# Minibinder variants against a bS18 alanine N-acetyltransferase

The target is [ribosomal protein bS18]-alanine N-acetyltransferase from Chloroflexota.

Target sequence: MSVRDIPAIEELEKRCFSAPWPGEVYRHELTSNRYGSYWVMRCASKSGEETPPILAYGGYWLMGQEAHIVTLATHPDYRRQGLGRRLLQSMIDKAVEAGAREITLEVRASNHAAQALYRSMGFVVVGVRKHYYYDNGEDAILMTLFTLMKDLPNE

Starting binder, the first baseline: SSILRMAFRLLLDMLREKYAGDEEKHSIVEDFEDRLAKVSEEDLEDLVEEFFKELPDAEEFKKYLKKKAKDIN

Backbone model:
Amino acid sequence: MSVRDIPAIEELEKRCFSAPWPGEVYRHELTSNRYGSYWVMRCASKSGEETPPILAYGGYWLMGQEAHIVTLATHPDYRRQGLGRRLLQSMIDKAVEAGAREITLEVRASNHAAQALYRSMGFVVVGVRKHYYYDNGEDAILMTLFTLMKDLPNE
Amino acid sequence: SSILRMAFRLLLDMLREKYAGDEEKHSIVEDFEDRLAKVSEEDLEDLVEEFFKELPDAEEFKKYLKKKAKDIN
């Protein structure tokens, strides 16, 4: 993701979330937050001269060996094709390559499908954030992927 | 436990830069940076809510603190 992507990301934010991040936040994340890594997924342009549309986007913060998924979205017209899973797996791989040993995310307590998906990818529940989501006051389930075997010696 | 603290720290860092020319708002941001360093995880959400009450111009950035891991698949 680069600052040139911000207009397209702002458009997707409005379609994907009831409470979109302002473009000023994305600009700060891309130019000034040394902990942030932001990614886009595009289909390969085969015959077009134009930049292909963004199909999915996301980002994580990496501080020391702890990564946290801070946003993740699939373009509304491309959902249910596994793109969000693919991007999440790619971000996990990038975070591990950069030294992450733990990757944490929040998910709505009511979002059992996403929780099942994250569990299938190796995430485990580690906590709850009370009243985390702004729109309805819903709790967040905290889930962590432990990525290095030496950090789990008693398995 | 650490993600809200980290997110709020980064938000305060962004706002300190944004409000560098506004002594009153800059002073509020600095006060909450100091308080963030000392606050327990139990009291962290209350500190965050207090910040937005004291600096309502920053309200639009409250969404920055609430992660949106949805629309996957």

Every structure and outcome here is a computed view of the interface, not a laboratory measurement.

## Phe61Tyr, Tyr64Arg and Lys67Ile

As for Phe61Tyr, Tyr64Arg and Lys67Ile, the binder is predicted to end up binding about as well as before. Tyr61 adds a hydrogen bond to target Glu24, Arg64 turns the hydrogen bond with target Glu29 into a salt bridge, and Ile67 stays against target Val70. Binder Lys63 loses its backbone bond to target Trp21, so gains and losses may cancel. The baseline stays.

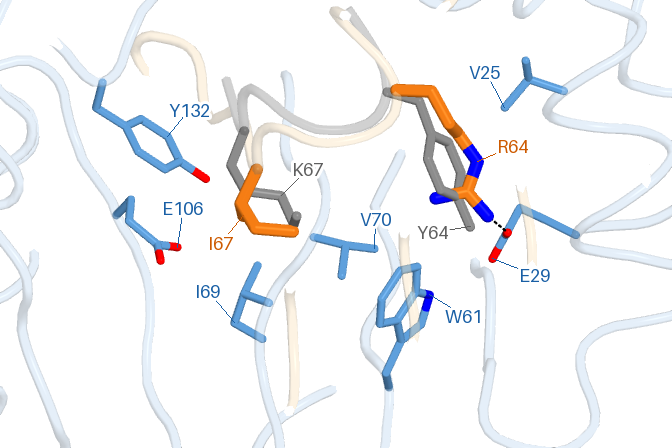
Lys67Ile and Tyr64Arg, with old side chains gray, new ones orange and target residues, including Glu29, Trp61 and Val70, blue. Each close-up shows one of several predicted models, with close polar atoms joined by dashes; a bond that most other predictions lack is treated as absent in the text.

## Met14Leu and Lys62Phe

Predicted affinity following Met14Leu and Lys62Phe turns out lower. In the baseline, binder Met14 in helix 1 lies against target Val25 and His28, and binder Lys62 in helix 4 meets target Tyr134. The variant cannot be placed reliably on the target, so its contacts offer no explanation. Neither replacement is kept.

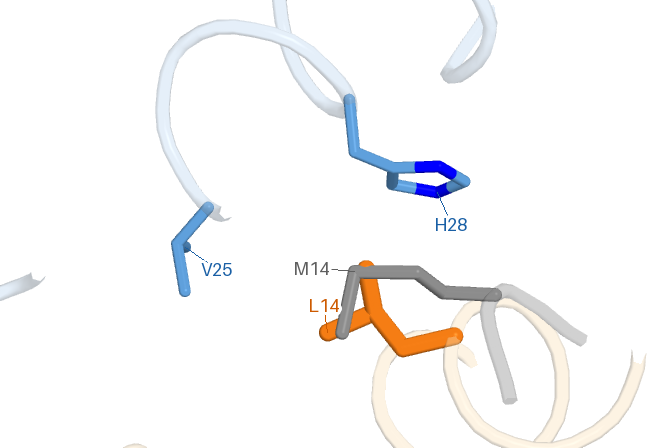
Met14Leu beside target Val25 and His28.

## Ser1Tyr and Met14Ser

The modelled effect of Ser1Tyr and Met14Ser on binding is negative, and both are dropped. Binder Ser1 has no stable contact to lose, while serine at 14 is probably too short to cover target Val25 and His28 as methionine does. This is tentative, since the variant's placement is uncertain.

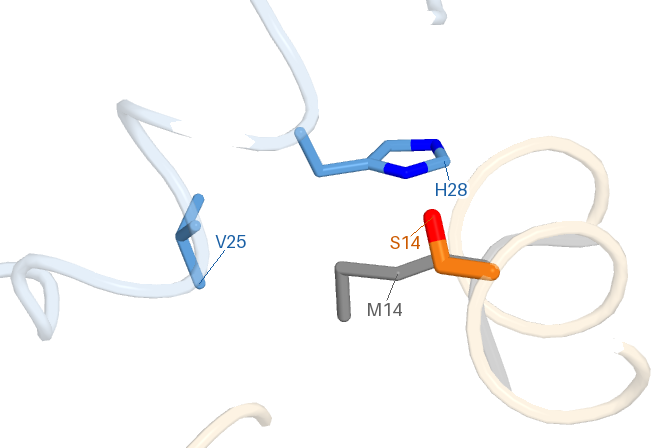
Met14Ser laid onto the baseline pose, near target Val25 and His28.

## Leu10Val and Phe61Tyr

With Leu10Val and Phe61Tyr, the binder is expected to bind about as well as before. The shorter Val10 keeps target Asn33 but no longer reaches target Trp61, while Tyr61 again hydrogen-bonds to target Glu24. The two may offset each other, or both matter little. The baseline is unchanged.

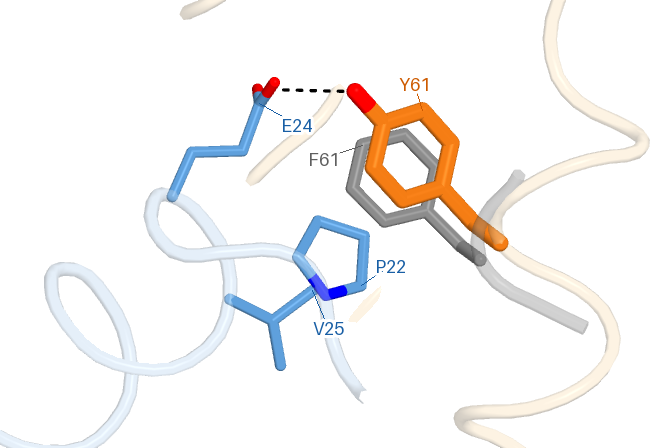
Phe61Tyr beside target Pro22, Glu24 and Val25.

## Ser1Met and Lys70Tyr

Computed affinity following Ser1Met and Lys70Tyr is essentially unchanged. Met1 finds no lasting partner. In the binder's C-terminal loop, Tyr70 leaves target Cys16 and Phe17 for a broader patch including Leu72, Thr74 and Tyr118, while binder Asn73 loses its backbone bond to target Arg80. The wider contact brings no evident benefit, and neither replacement is kept.

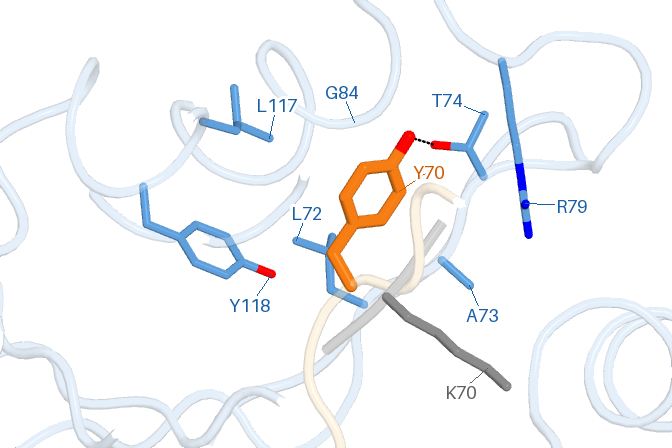
Lys70Tyr among target Leu72, Thr74, Gly84 and Tyr118.

## Lys63Pro and Lys66Arg

The predicted effect of Lys63Pro and Lys66Arg on binding is strongly positive, and this variant becomes the baseline. Both positions keep their partners: Pro63 touches target Ala19 and bonds through its backbone to target Trp21, while Arg66 lies against target Tyr132 and Tyr134. Binder Asp13 gains a hydrogen bond to target His28, and binder Lys68 gains target Trp21 and Thr71.

Those gains also appear in the neutral first variant, so contacts alone do not explain the result. Proline may stiffen the end of helix 4 in a useful shape, and arginine's flat guanidinium group may suit the tyrosines, but their contributions cannot be separated.

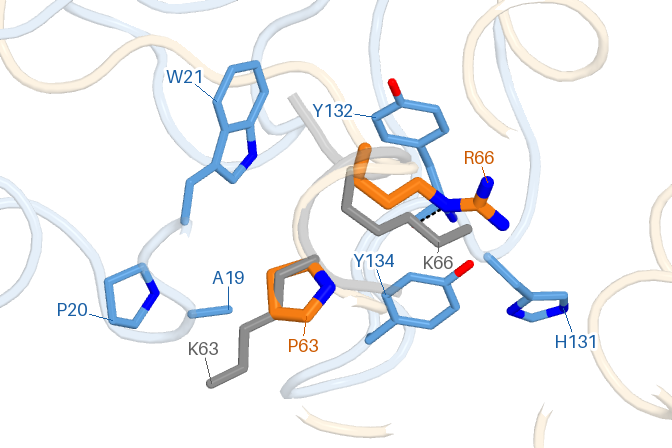
Lys63Pro and Lys66Arg near target Ala19, Trp21, Tyr132 and Tyr134.

## Ile3Pro and Leu65Gly

As for Ile3Pro and Leu65Gly, predicted binding ends up far worse, and the baseline stays. Binder Ile3 covers target Trp61, Met63 and His68 on the strands, whereas proline retains only His68. Position 65 makes little contact either way, but binder Tyr64 and Lys67 lose packing and Lys68 loses its salt bridge to target Glu13. Both replacements could destabilize their helices.

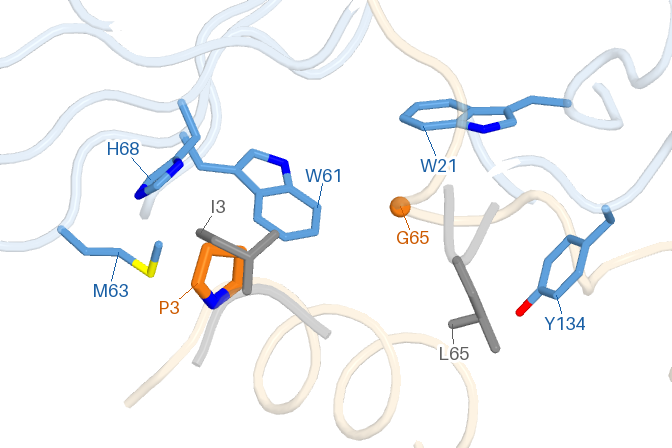
Ile3Pro and Leu65Gly with target Trp21, Trp61, Met63 and His68.

## Met14Tyr, Asp71Trp and Ile72Pro

Modelled affinity following Met14Tyr, Asp71Trp and Ile72Pro turns out much lower. Tyr14 hydrogen-bonds to target Glu24 but gives up target Val25. Trp71 only grazes target Asn111, and Pro72 loses isoleucine's fit against target Leu72, Gly84 and Leu117. Nonpolar contact lost with little in return is a plausible cause. None is carried forward.

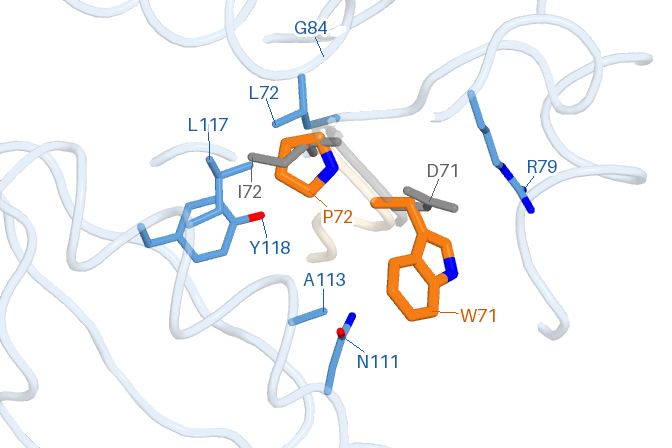
Asp71Trp and Ile72Pro near target Leu72, Gly84, Asn111 and Leu117.

## Lys67Met, Lys68Pro and Lys70Gly

The computed effect of Lys67Met, Lys68Pro and Lys70Gly on binding is neutral, so the baseline stands. Met67 preserves contact with target Val70 and the backbone bond to target Tyr132. Pro68 still touches target Phe17 and Trp21 but loses lysine's salt bridge and hydrogen bonds, and Gly70 makes only light contact. The contacts do not show why these losses cost so little.

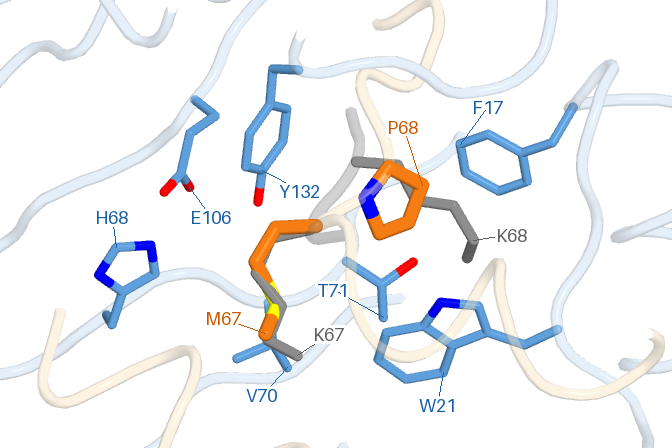
Lys67Met and Lys68Pro with target Phe17, Trp21, Val70 and Tyr132.

## Lys68Ala, Lys70Gly and Asp71Ile

With Lys68Ala, Lys70Gly and Asp71Ile, the binder is predicted to bind about as well as the baseline. Ala68 gives up the salt bridge to target Glu13, and Gly70 keeps only its backbone bond to target Leu72. Ile71 settles against the target's hydrophobic Leu72, Leu117 and Tyr118, and binder Arg66 and Lys67 pick up target Tyr133, perhaps compensating. The variant is not adopted.

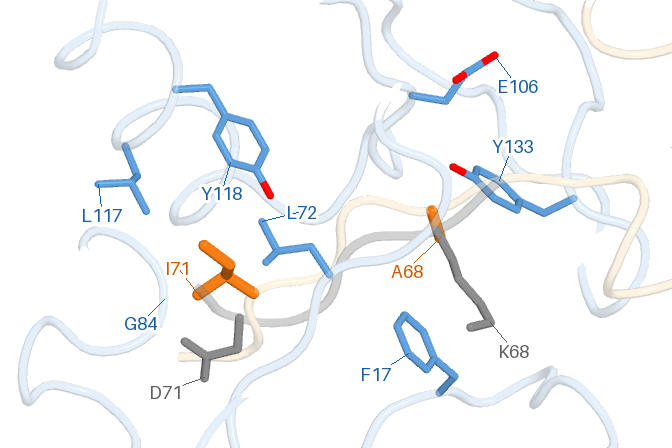
Lys68Ala and Asp71Ile with target Phe17, Leu72, Leu117 and Tyr133.

## Pro63Ala and Lys70Arg

Expected affinity following Pro63Ala and Lys70Arg is lower, and both are dropped. Ala63 makes the same contacts as proline. Arg70 bonds to the backbone of target Cys16, but binder positions 68 and 70 both lose their backbone pairing with target Leu72. Either a more flexible position 63 or a bulkier position 70 could unsettle the loop.

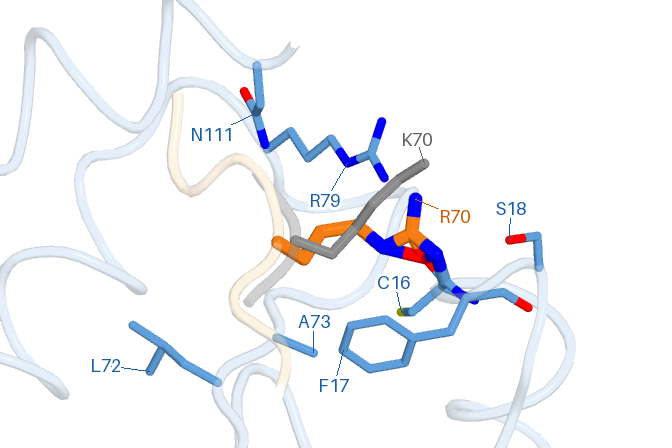
Lys70Arg beside target Cys16, Phe17 and Leu72.

## Leu10Ser and Met14His

The predicted effect of Leu10Ser and Met14His on binding is negative. Ser10 and His14 add hydrogen bonds to target His28 and Glu24 respectively, but packing against target Val25, Asn33 and Trp61 disappears, as does binder Asp13's bond to target His28. Polar bonds, which compete with water, seem a poor exchange for nonpolar contact on this face of helix 1. The baseline stays.

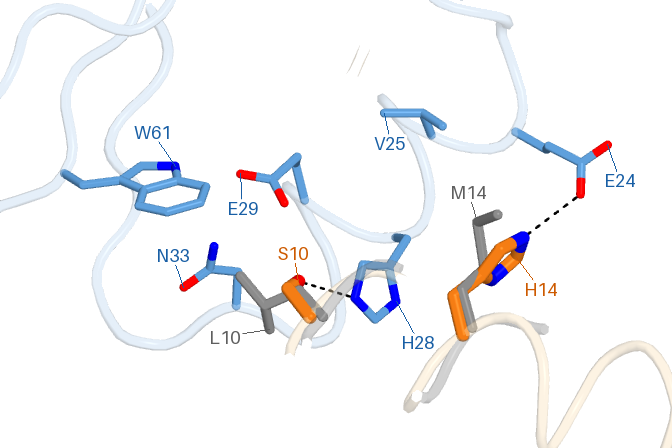
Leu10Ser and Met14His near target Glu24, Val25, His28 and Trp61.

## Pro63Ile and Arg66Thr

As for Pro63Ile and Arg66Thr, modelled binding ends up far worse. Ile63 touches target Trp21 without the backbone hydrogen bond, and the short Thr66 loses both target Tyr134 and the bond to target Tyr132's backbone. Farther along, the loop loses bonds to target Thr71 and Leu72. The baseline keeps proline and arginine, which as a pair appear to help position the loop.

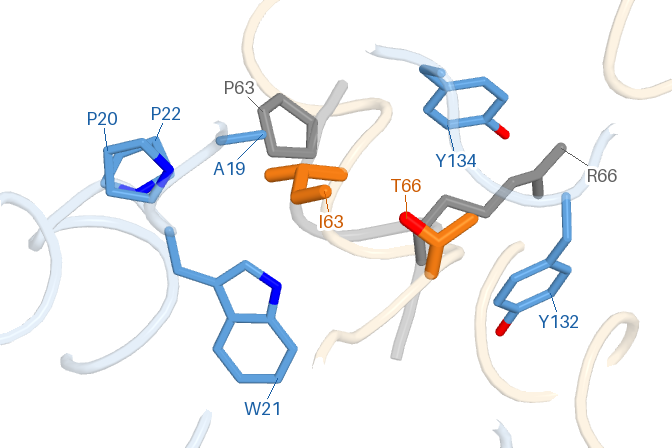
Pro63Ile and Arg66Thr with target Ala19, Trp21, Tyr132 and Tyr134.

## Ile3Val, Phe61Leu and Lys62His

Computed affinity following Ile3Val, Phe61Leu and Lys62His turns out much lower. Val3 no longer reaches target Met63, Leu61 only brushes target Pro22 and Glu24, and His62 lets go of target Tyr134. Each side chain has less reach than its predecessor, so several packing losses may add up. None is kept.

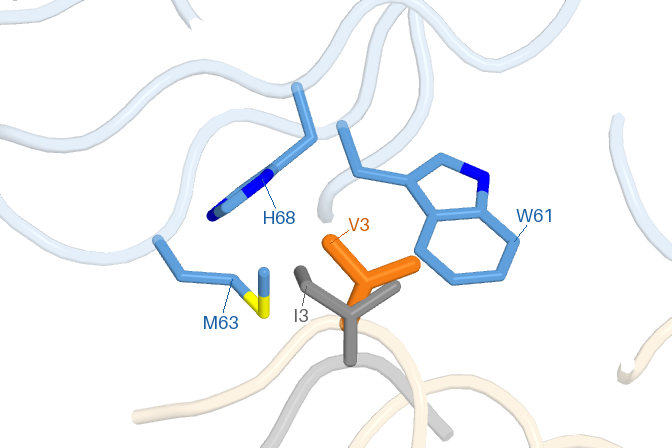
Ile3Val beside target Trp61, Met63 and His68.

## Lys70Gly and Ile72Asn

The expected effect of Lys70Gly and Ile72Asn on binding is positive, and both enter the baseline. Gly70 keeps its backbone bond to target Leu72 and adds one to target Tyr118. Asn72 leaves isoleucine's hydrophobic patch to pair its backbone with target Cys16, while binder Arg66 and Lys67 gain target Tyr133.

Glycine may let the loop take a new path. It also occurs in two neutral variants, however, so any benefit seems to depend on its neighbours.

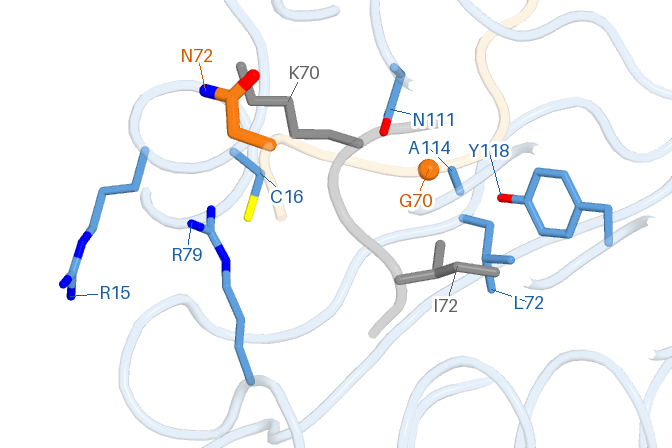
Lys70Gly and Ile72Asn, with the old binder laid onto the new pose, near target Cys16, Leu72 and Tyr118.

## Ala69Leu and Asn72Met

With Ala69Leu and Asn72Met, the binder is predicted to end up binding worse. Leu69 adds packing but loses alanine's backbone bonds to target Glu106 and Tyr118. Met72 abandons target Cys16 for the patch around target Leu72 and Leu117, and binder Arg66 and Lys67 lose target Tyr133. The hydrophobic side chains may pull the loop away from its hydrogen bonds. Neither is retained.

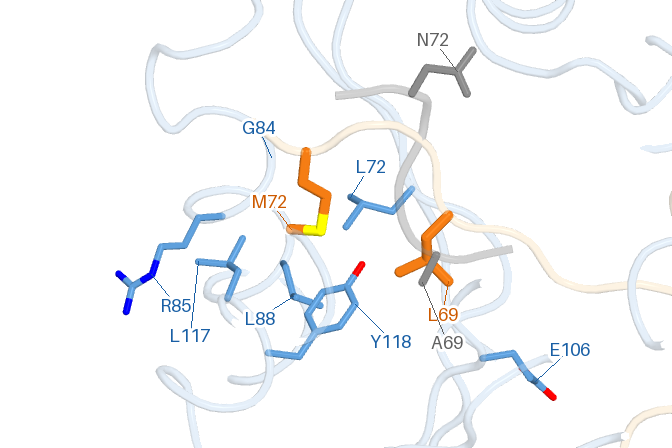
Ala69Leu and Asn72Met among target Leu72, Leu88, Glu106 and Tyr118.

## Ala7Gly, Lys68Arg and Asp71Gly

Modelled affinity following Ala7Gly, Lys68Arg and Asp71Gly turns out higher, making this the baseline. Arg68 keeps the salt bridge to target Glu13 and also reaches target Tyr133 and the backbone of target Ala19. Gly71 gives up a salt bridge to target Arg79, but binder Asn73 gains bonds to the target backbone at Lys14, Cys16 and Phe17. Gly7 largely loses target Trp61. A better-seated loop may outweigh the losses, though no single replacement can be credited.

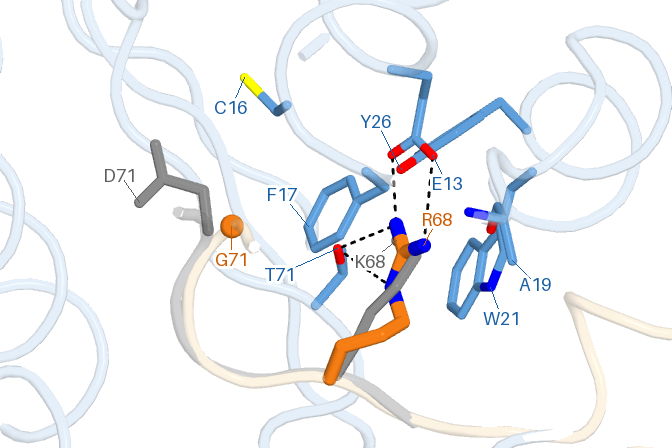
Lys68Arg and Asp71Gly near target Glu13, Cys16, Phe17, Ala19 and Trp21.

## Met14Tyr and Tyr64Arg

The computed effect of Met14Tyr and Tyr64Arg on binding is strongly negative, and the baseline stays. Tyr14 again trades target Val25 for a hydrogen bond to target Glu24. Arg64 forms a salt bridge with target Glu29, while binder Arg66 and Lys67 lose contact with target Trp21. Since Tyr64Arg also occurs in a neutral variant, position 14 is the likelier cause, although the backgrounds differ.

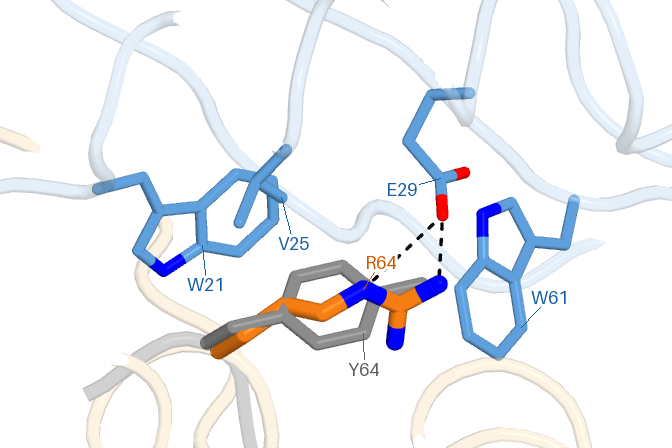
Tyr64Arg beside target Trp21, Val25, Glu29 and Trp61.

## Lys62Arg and Lys67Met

As for Lys62Arg and Lys67Met, predicted binding ends up about the same, and neither is adopted. Arg62 still rests on target Tyr134. Met67 reproduces lysine's packing against target Trp21, Trp61 and Val70, along with its backbone bonds, suggesting that position 67 uses its aliphatic chain more than its charge.

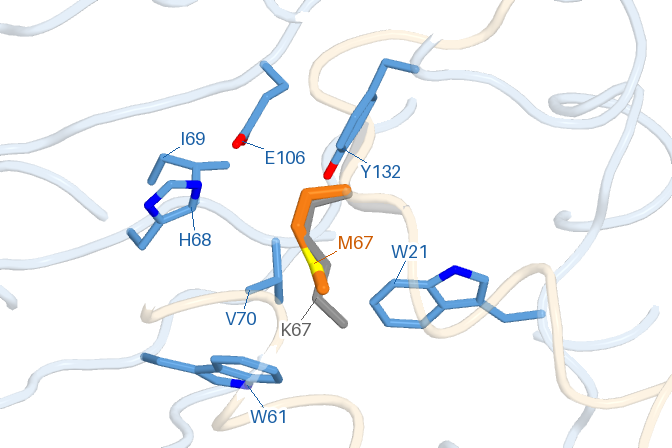
Lys67Met among target Trp21, Trp61, Val70 and Tyr132.

## The resulting design and what the target favors

The best design carries Ala7Gly, Lys63Pro, Lys66Arg, Lys68Arg, Lys70Gly, Asp71Gly and Ile72Asn. It is predicted to bind far better than the start, with a confidently modelled interface.

Final sequence: SSILRMGFRLLLDMLREKYAGDEEKHSIVEDFEDRLAKVSEEDLEDLVEEFFKELPDAEEFKPYLRKRAGGNN

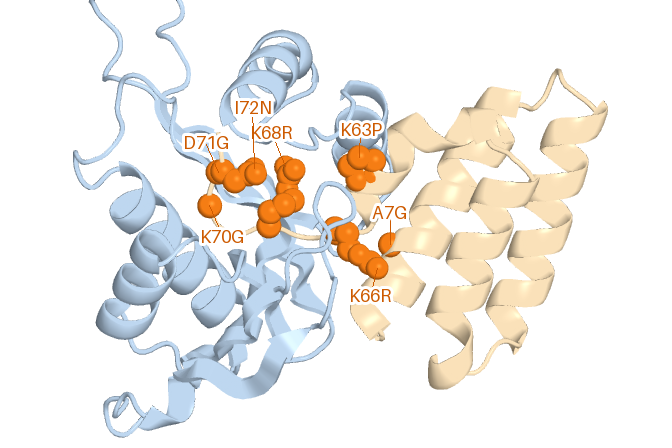
The final complex, with the target pale blue, the binder pale orange and side chains that differ from the start as orange spheres.

On binder helix 1, the predictions favor nonpolar side chains with enough reach: Ile3, Met6 and Leu10 around target Trp61, and Met14 over target Val25 and His28. Every variant replacing Met14 fares worse, though none changes it alone.

On helix 4, they favor Phe61 against target Pro22, a long side chain at 62 for target Tyr134, and a hydrogen-bond donor at 64 for target Glu29. Binder Pro63 and Arg66, beside target Trp21 and Tyr132 to Tyr134, together give the largest predicted gain.

In the binder's terminal loop, the predictions favor backbone hydrogen bonding over added bulk. The best combination has an aliphatic stretch at 67, arginine at 68 facing target Glu13, small residues at 69 to 71 and asparagines at 72 and 73. They argue against proline at 3 with glycine at 65, against trading helix packing for polar bonds, and against filling the hydrophobic patch near target Leu72 at the expense of the loop's backbone bonds.